Client: The target is a demethylase from Alistipes: MAQIVSNEKGFKVIHVETLDMWAIGSPAKCDYCTADMATPDGGYYIAVLNKIYCPQCYKRWLSEACRHPQDAPIEDRNYNTYRQIFYFK

The starting antibody Fv is: VH: EVQLVQSGAEVKKPGSSVKVSCKASGGTFSILGVSWVRQAPGQGLEWMGGIYLFADTTNYAQKFQGRVTITADESTSTAYMELSSLRSEDTAVYYCARLPLSEEYGFIWGQGTLVTVSS VL: NFMLTQPHSVSESPGKTVTISCTRSSGSFNKDFLYWYQQRPGSAPTTVIYRANKRPSGVPDRFSGSIDSSSNSASLTISGLKTEDEADYYCQSLDFSGMRLVFGGGTKLTVL

Folding the sequences together gives this model.
């Protein structure tokens, strides 16, 4: 089941399973390192980037990332679209 | 409760084409993908191809590459499968099936469309 | 690329238990990609097991699924067999690398 994931910086993130990635036509490869995400650990959809990262790349990205106010409208649009696809409305 | 309703049965001559429609209701078709599967009389289920609407991609089984075209119209929540250069061995029931999300019970199947190819 | 192999037919008496096997030719099963369908003549397939061992709402708890990794085989088990269980049964998985569906050849269950 896809799940909303909280984080210490307030980014909008959804944890997705392999079937969720399949349903939208994702190759289930990390958008940063190309690691296979067709695994029980799945991937993390990062709305501000519109990308799916593996757990390792998500953790690294989160530790280095800074929020920018100009990104909020794009983050919210991406998040709301995929939240409707993967989650309760 | 998403439901898939397919177009009616067709009788075709060898060498012609058929286009089967699959309309989704009770949900958002444009969010998810559709696969097409056929079943010849007395035979098993055979995957033909699928379309993924958000990724804007279409995949075809090798056996049907060059003869099958799968398309969708998001405004009507309808997918289409067109099979050209029909032969008698293409006589089958053609099913559409909506791809599942991880929380769903699996594929949601249409009722099937019988296509009979005879001279 | 892999294939799924099922027995062509199985039979058993009402009230008994039957198991239908589905053997994967190469690579390991992913439980999230394993489905079982029931198909009666003239009808579309319906899901009886999803994600290897889960039942959709409305499917009796006498239907169960499992994977045996040592034989690389999945199983559909129907206990307390009823005459209405007579149908064709298909296992199905996903070849994620090829973005395609893979079906077993189907098993005809006869309830004697």

Consultant: Every structure and outcome discussed here is a prediction, and none rests on a binding measurement.

Client: Numbering each chain sequentially, what does heavy Pro100→Leu + heavy Glu103→Pro do?

Consultant: It ranks higher and becomes the parent sequence. In CDR-H3, Pro100 grazes target Leu19 and Ala23, and Glu103 rests on target Met1, while neither replacement holds a steady contact. The pose shifts: heavy Leu53 gains a backbone hydrogen bond with target Ile24, heavy Tyr52 packs against that same residue, and heavy Ser102 loses its bond to target Met1. The benefit may come indirectly, from a reshaped loop.

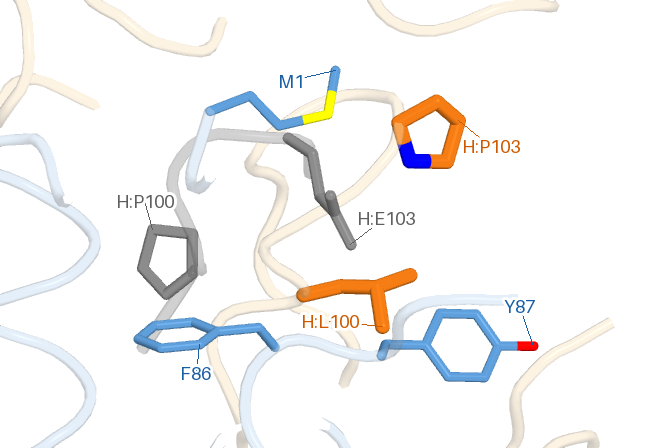
Heavy Pro100→Leu + heavy Glu103→Pro near target Met1, Phe86 and Tyr87, with old side chains gray, new ones orange and target residues blue. Here and below, any dashes link polar atoms that lie close in one sampled model; the discussion ignores those that don't recur across predictions.

Client: What about heavy Phe29→Leu + light Phe96→Leu?

Consultant: That candidate ranks far lower. In the parent sequence, light Phe96 spreads over target Thr18, Trp22 and the Ser26 to Ala28 loop, whereas heavy Phe29 only brushes target Gln84. No reliable pose emerges with the leucines. Losing the broad light-chain ring is a plausible cause, though heavy Phe29 may also support its own loop.

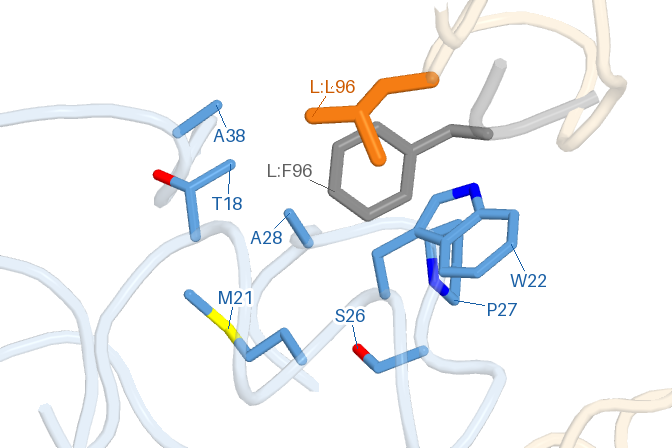
Light Phe96→Leu with target Thr18, Trp22, Pro27 and Ala28.

Client: How does heavy Tyr52→Trp + heavy Phe54→Ile fare?

Consultant: It ranks about level, so the parent sequence stays. Heavy Trp52 keeps tyrosine's contacts with target Ile24 and Gly25 and adds packing and a hydrogen bond at target Trp22. Heavy Ile54 trades the Gly25 to Pro27 stretch of the target for Tyr82 and Ile85, which heavy Leu53 releases. Both positions lose their backbone bonds to target Ile24, so gains and losses may cancel.

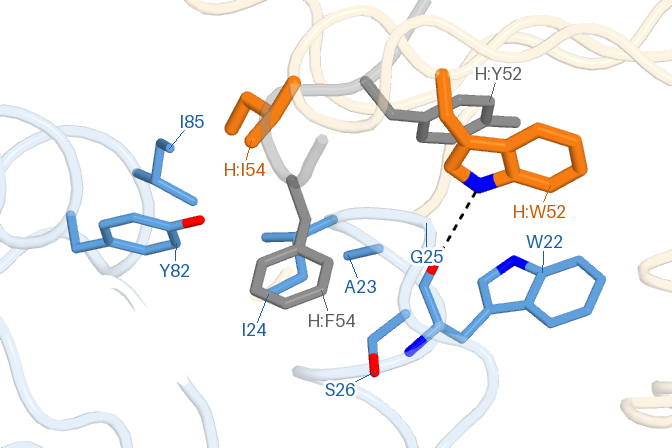
Heavy Tyr52→Trp + heavy Phe54→Ile beside target Trp22, Ile24, Gly25, Tyr82 and Ile85.

Client: And heavy Tyr105→Phe + light Asn30→Pro?

Consultant: This pair ranks much lower. Heavy Tyr105 hydrogen-bonds to target Asp20 and to the backbone of target Met1 and Ala2. Phenylalanine, lacking the hydroxyl, keeps only the packing against target Leu19. That suggests a lost polar anchor, although light Pro30 also gives up a faint contact with target Thr18 and could distort CDR-L1.

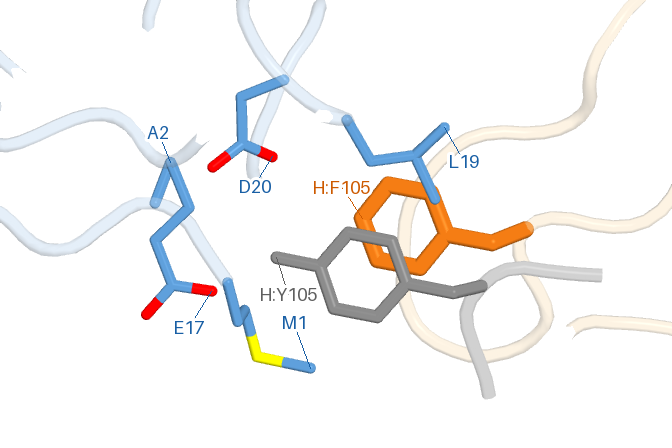
Heavy Tyr105→Phe with target Met1, Ala2, Leu19 and Asp20.

Client: What happens with heavy Leu32→His + heavy Leu53→Phe?

Consultant: The candidate ranks lower. Heavy position 32 has no stable contact with either side chain. Heavy Leu53 lies against Thr81, Tyr82 and Ile85 on a target helix, and phenylalanine retains only Ile85 of these, along with the backbone bond to target Ile24. The rigid ring may fit that helix less well than branched leucine.

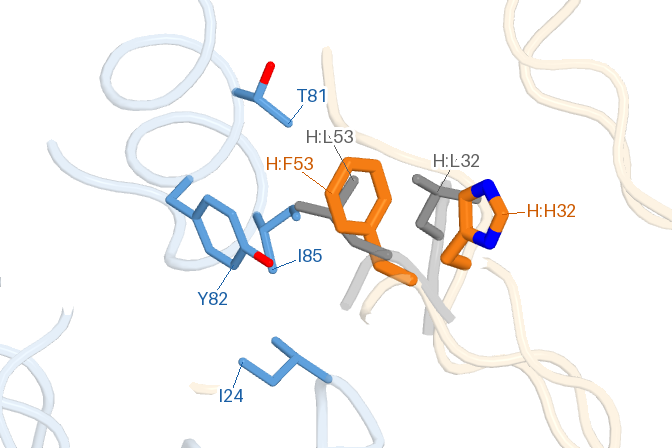
Heavy Leu32→His + heavy Leu53→Phe near target Ile24, Thr81, Tyr82 and Ile85.

Client: Where does heavy Phe54→Lys + light Met99→Gln land?

Consultant: Lower than the parent sequence. Heavy Phe54 covers target Ile24 through Pro27 and Ile52, but lysine reaches only target Tyr82. Light Gln99 hydrogen-bonds to the backbone of target Gly25, replacing methionine's packing on target Trp22, Gly25 and Ser26. Polar side chains seem a poor exchange for this nonpolar coverage, though their separate effects are unknown.

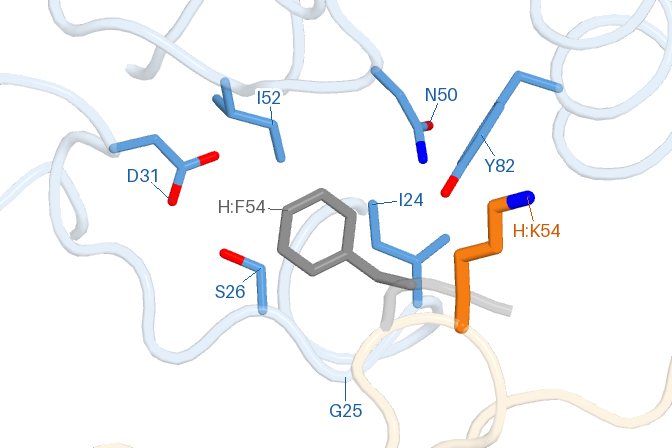
Heavy Phe54→Lys among target Ile24, Gly25, Ile52 and Tyr82.

Client: What comes of heavy Leu100→Met + light Arg51→Trp?

Consultant: It ranks far lower. Beforehand, light Arg51 leans on target Leu19 and heavy Leu100 has no lasting contact. Afterward, the pose is too uncertain to read. A bulky indole may not fit where flexible arginine does, but there are no new contacts to confirm that.

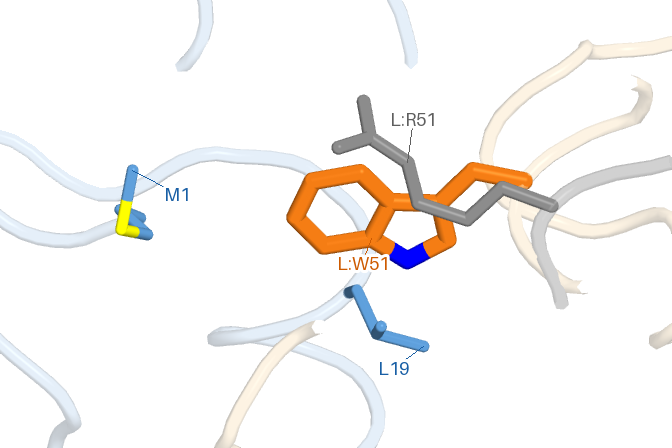
Light Arg51→Trp beside target Met1 and Leu19.

Client: How about heavy Leu53→Pro + heavy Ser102→Thr?

Consultant: This ranks higher, and both changes enter the parent sequence. Neither new residue touches the target steadily, so heavy position 53 gives up its helix packing and its bond to target Ile24. Meanwhile, heavy Gly33 gains a backbone hydrogen bond with target Ala23, heavy Phe54 moves onto target Ile85, and heavy Ala55 meets target Gly25. Proline's restricted backbone may seat its neighbors better, though threonine could contribute.

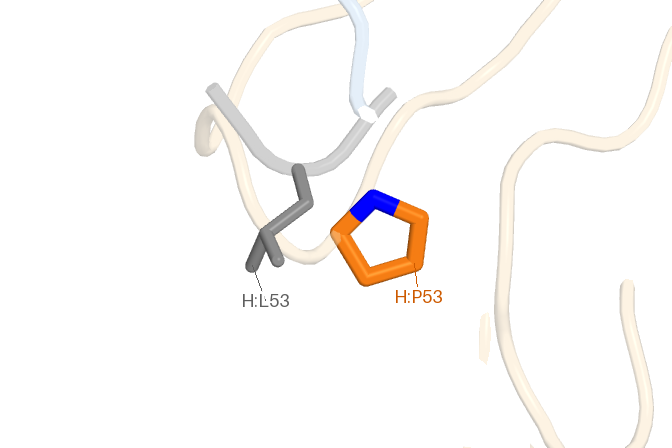
Heavy Leu53→Pro, with the old binder laid onto the new pose and no target residue near enough to draw.

Client: What follows from heavy Phe54→Leu + light Leu94→Pro?

Consultant: The result ranks far lower. Light Leu94 sits against target Trp22, a contact proline loses, and the antibody adopts a different pose. Heavy position 54 leaves target Ile24, Thr81, Tyr82 and Ile85 for target Tyr45, Asn50, Lys51 and Ile52. Proline may disrupt CDR-L3, but this pair alone cannot assign the blame.

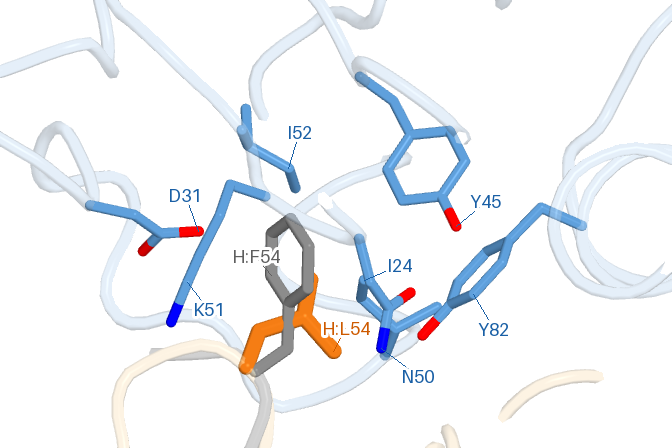
Heavy Phe54→Leu with target Ile24, Tyr45, Asn50, Lys51 and Ile52, the old binder laid onto the new pose.

Client: And heavy Phe107→Asn + light Asn30→Ile?

Consultant: These also rank much lower. Heavy Phe107 just grazes target Trp22, as light Asn30 does target Ala38, and neither replacement makes steady contact. The pose shifts, costing heavy Gly33 its backbone bond and heavy Leu99 its packing on target Leu19 and Trp22. The original residues may help position the loops despite touching so little.

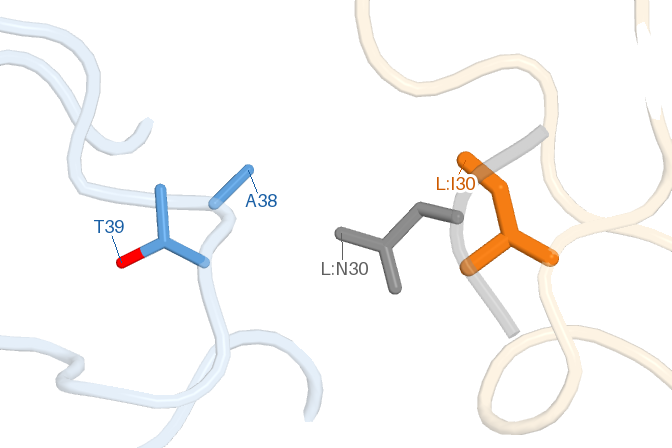
Light Asn30→Ile near target Ala38 and Thr39.

Client: What is the outcome for heavy Gly27→Val + light Leu94→Tyr?

Consultant: It ranks far lower than the parent sequence. Light Tyr94 still meets target Trp22, and light Phe33 joins it, but light Met99 loses target Trp22 and Ser26. The larger ring may crowd this cluster. Heavy position 27 stays off the target, although replacing glycine could strain its loop.

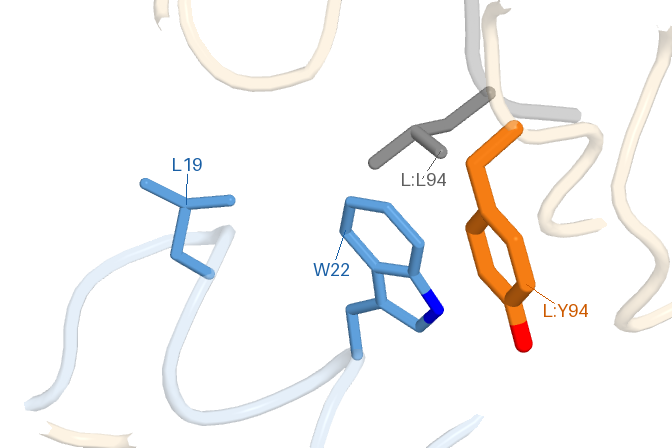
Light Leu94→Tyr with target Leu19 and Trp22.

Client: How does light Asp95→Met + light Phe96→Trp compare?

Consultant: It ranks lower. Light Met95 makes a backbone hydrogen bond to target Trp22, which aspartate only skims. Light Trp96 keeps all of phenylalanine's partners and adds target Met21 and Ser26. The contacts do not explain the drop, and a larger interface need not be a better one.

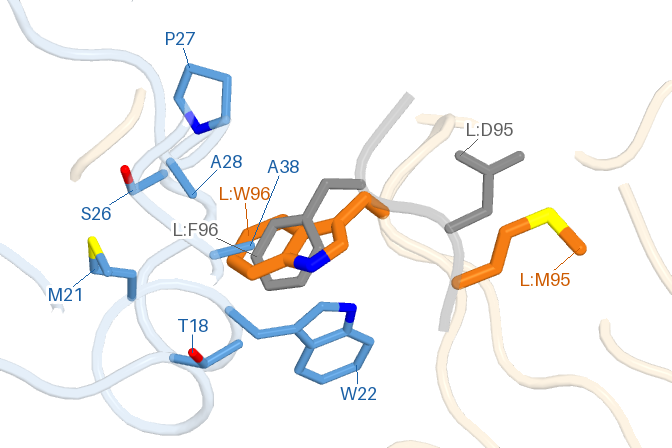
Light Asp95→Met + light Phe96→Trp against target Met21, Trp22, Ser26 and Pro27.

Client: What about heavy Thr28→Ile + heavy Tyr105→Val?

Consultant: That combination ranks lower. Heavy Val105 still touches target Met1, but loses tyrosine's hydrogen bonds to target Met1 and Asp20 and its packing on Leu19 and Asp20. Heavy position 28 switches from target Tyr87 to Gln84. As with phenylalanine at heavy 105, the missing hydroxyl is a likely factor, here with shorter reach as well.

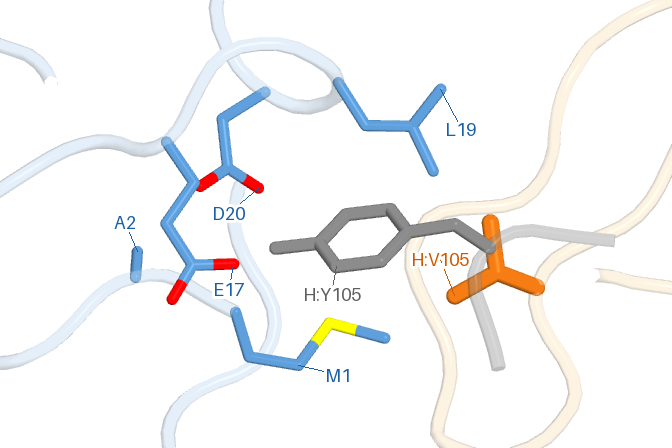
Heavy Tyr105→Val beside target Met1, Leu19 and Asp20.

Client: What does heavy Phe54→Leu + light Phe33→Pro give?

Consultant: A candidate that ranks higher and takes over as the parent sequence. Heavy Leu54 keeps target Ile24 and Ile85, a natural aliphatic match, while releasing Thr81 and Tyr82. Light Pro33 only brushes target Leu19, where phenylalanine covers Thr18, Leu19 and Ala38. Heavy Leu32 gains target Ile85, but contacts alone hardly explain the improvement. Since heavy Leu54 is acceptable here, its earlier poor showing probably reflects its partner, light Pro94.

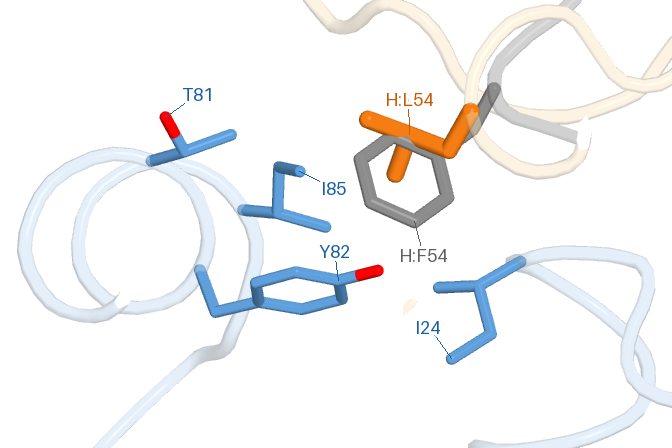
Heavy Phe54→Leu with target Ile24, Thr81, Tyr82 and Ile85.

Client: And heavy Thr57→His + light Met99→Trp?

Consultant: Together they rank far lower. Light Trp99 keeps methionine's contacts with target Trp22, Gly25 and Ser26, adding Pro27 and a hydrogen bond to the Ser26 backbone. Heavy His57 loses threonine's slight touch on target Gly25, and heavy Leu32 comes off target Ile85. These modest losses do not account for so large a fall, though tryptophan's bulk may be hard to accommodate.

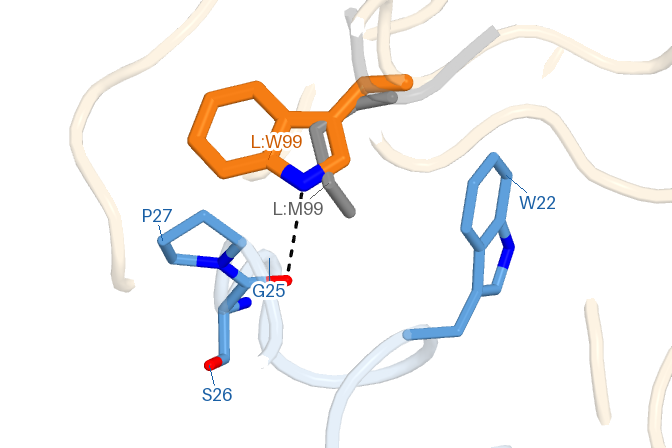
Light Met99→Trp against target Trp22, Gly25, Ser26 and Pro27.

Client: Where does heavy Leu99→Thr + light Arg51→Ser rank?

Consultant: It comes out lower. Heavy Leu99 nestles against target Leu19, Trp22 and Ala23, while the smaller, polar threonine scarcely reaches Trp22. Light Ser51 loses arginine's salt bridge to target Glu17 and most of its contact with Leu19. Heavy Tyr105 also lets go of target Met1 and Leu19. Lost packing and lost charge pairing could both matter.

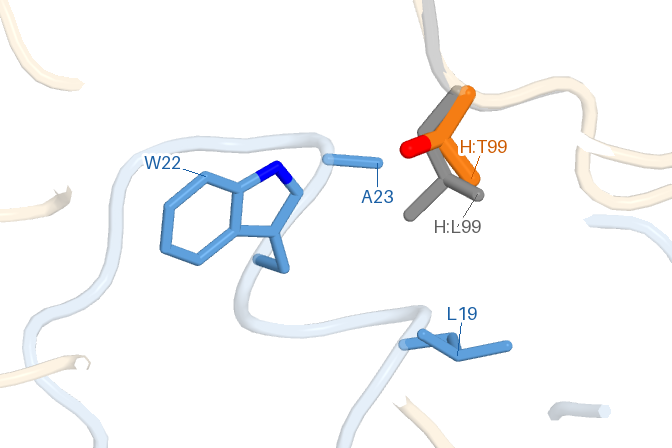
Heavy Leu99→Thr with target Leu19, Trp22 and Ala23.

Client: How does heavy Leu99→Phe + heavy Pro103→Met do?

Consultant: This candidate ranks lower. Heavy Phe99 reaches the same target residues as leucine, while heavy Met103 loses proline's contact with target Tyr87. The hydrogen bonds from heavy Gly33 to target Ala23 and from heavy Tyr105 to target Met1 disappear. A larger ring or a looser CDR-H3 may push these anchors out of alignment.

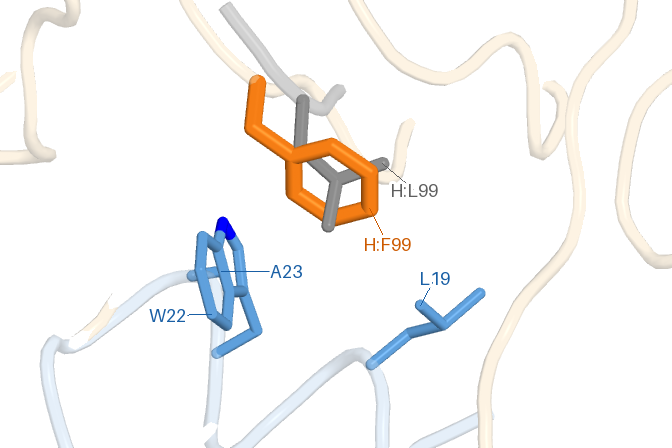
Heavy Leu99→Phe beside target Leu19, Trp22 and Ala23.

Client: Which design is best overall?

Consultant: The one carrying heavy Leu53→Pro + heavy Phe54→Leu + heavy Pro100→Leu + heavy Ser102→Thr + heavy Glu103→Pro + light Phe33→Pro. It ranks far higher than the start, and its interface is predicted with confidence.

Its sequence is: VH: EVQLVQSGAEVKKPGSSVKVSCKASGGTFSILGVSWVRQAPGQGLEWMGGIYPLADTTNYAQKFQGRVTITADESTSTAYMELSSLRSEDTAVYYCARLLLTPEYGFIWGQGTLVTVSS VL: NFMLTQPHSVSESPGKTVTISCTRSSGSFNKDPLYWYQQRPGSAPTTVIYRANKRPSGVPDRFSGSIDSSSNSASLTISGLKTEDEADYYCQSLDFSGMRLVFGGGTKLTVL

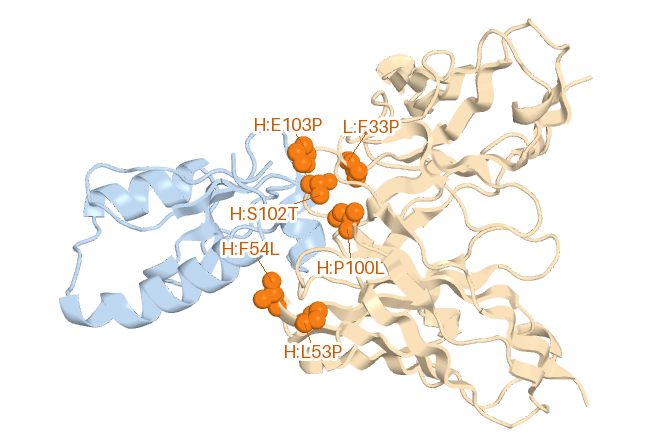
The whole final complex, with the target pale blue, the binder pale orange and side chains that differ from the start as orange spheres.

Client: What does this target want from a binder?

Consultant: The predictions favor a closely fitted nonpolar surface around target Trp22, built from leucines at heavy 99, light 94 and light 101, phenylalanine at light 96 and methionine at light 99. Leucines at heavy 32, 54 and 101 cover the neighboring patch of target Ala23, Ile24, Ile85 and Phe86, with heavy Tyr52 against target Ile24 and Gly25.

They also favor specific polar anchors: heavy Tyr105 bonding to target Met1 and Asp20, the heavy Gly33 backbone bonding to target Ala23, and light Arg51 pairing with target Glu17. Prolines at heavy 53, heavy 103 and light 33 each arrive in an improved candidate, possibly by shaping loops, whereas those at light 30 and 94 accompany steep falls.

Because the changes come in pairs, single-position preferences remain inferences. With that caution, the predictions favor keeping tyrosine at heavy 105 and avoiding polar replacements, smaller side chains or bulkier aromatics around target Trp22, even when the extra bulk adds contacts.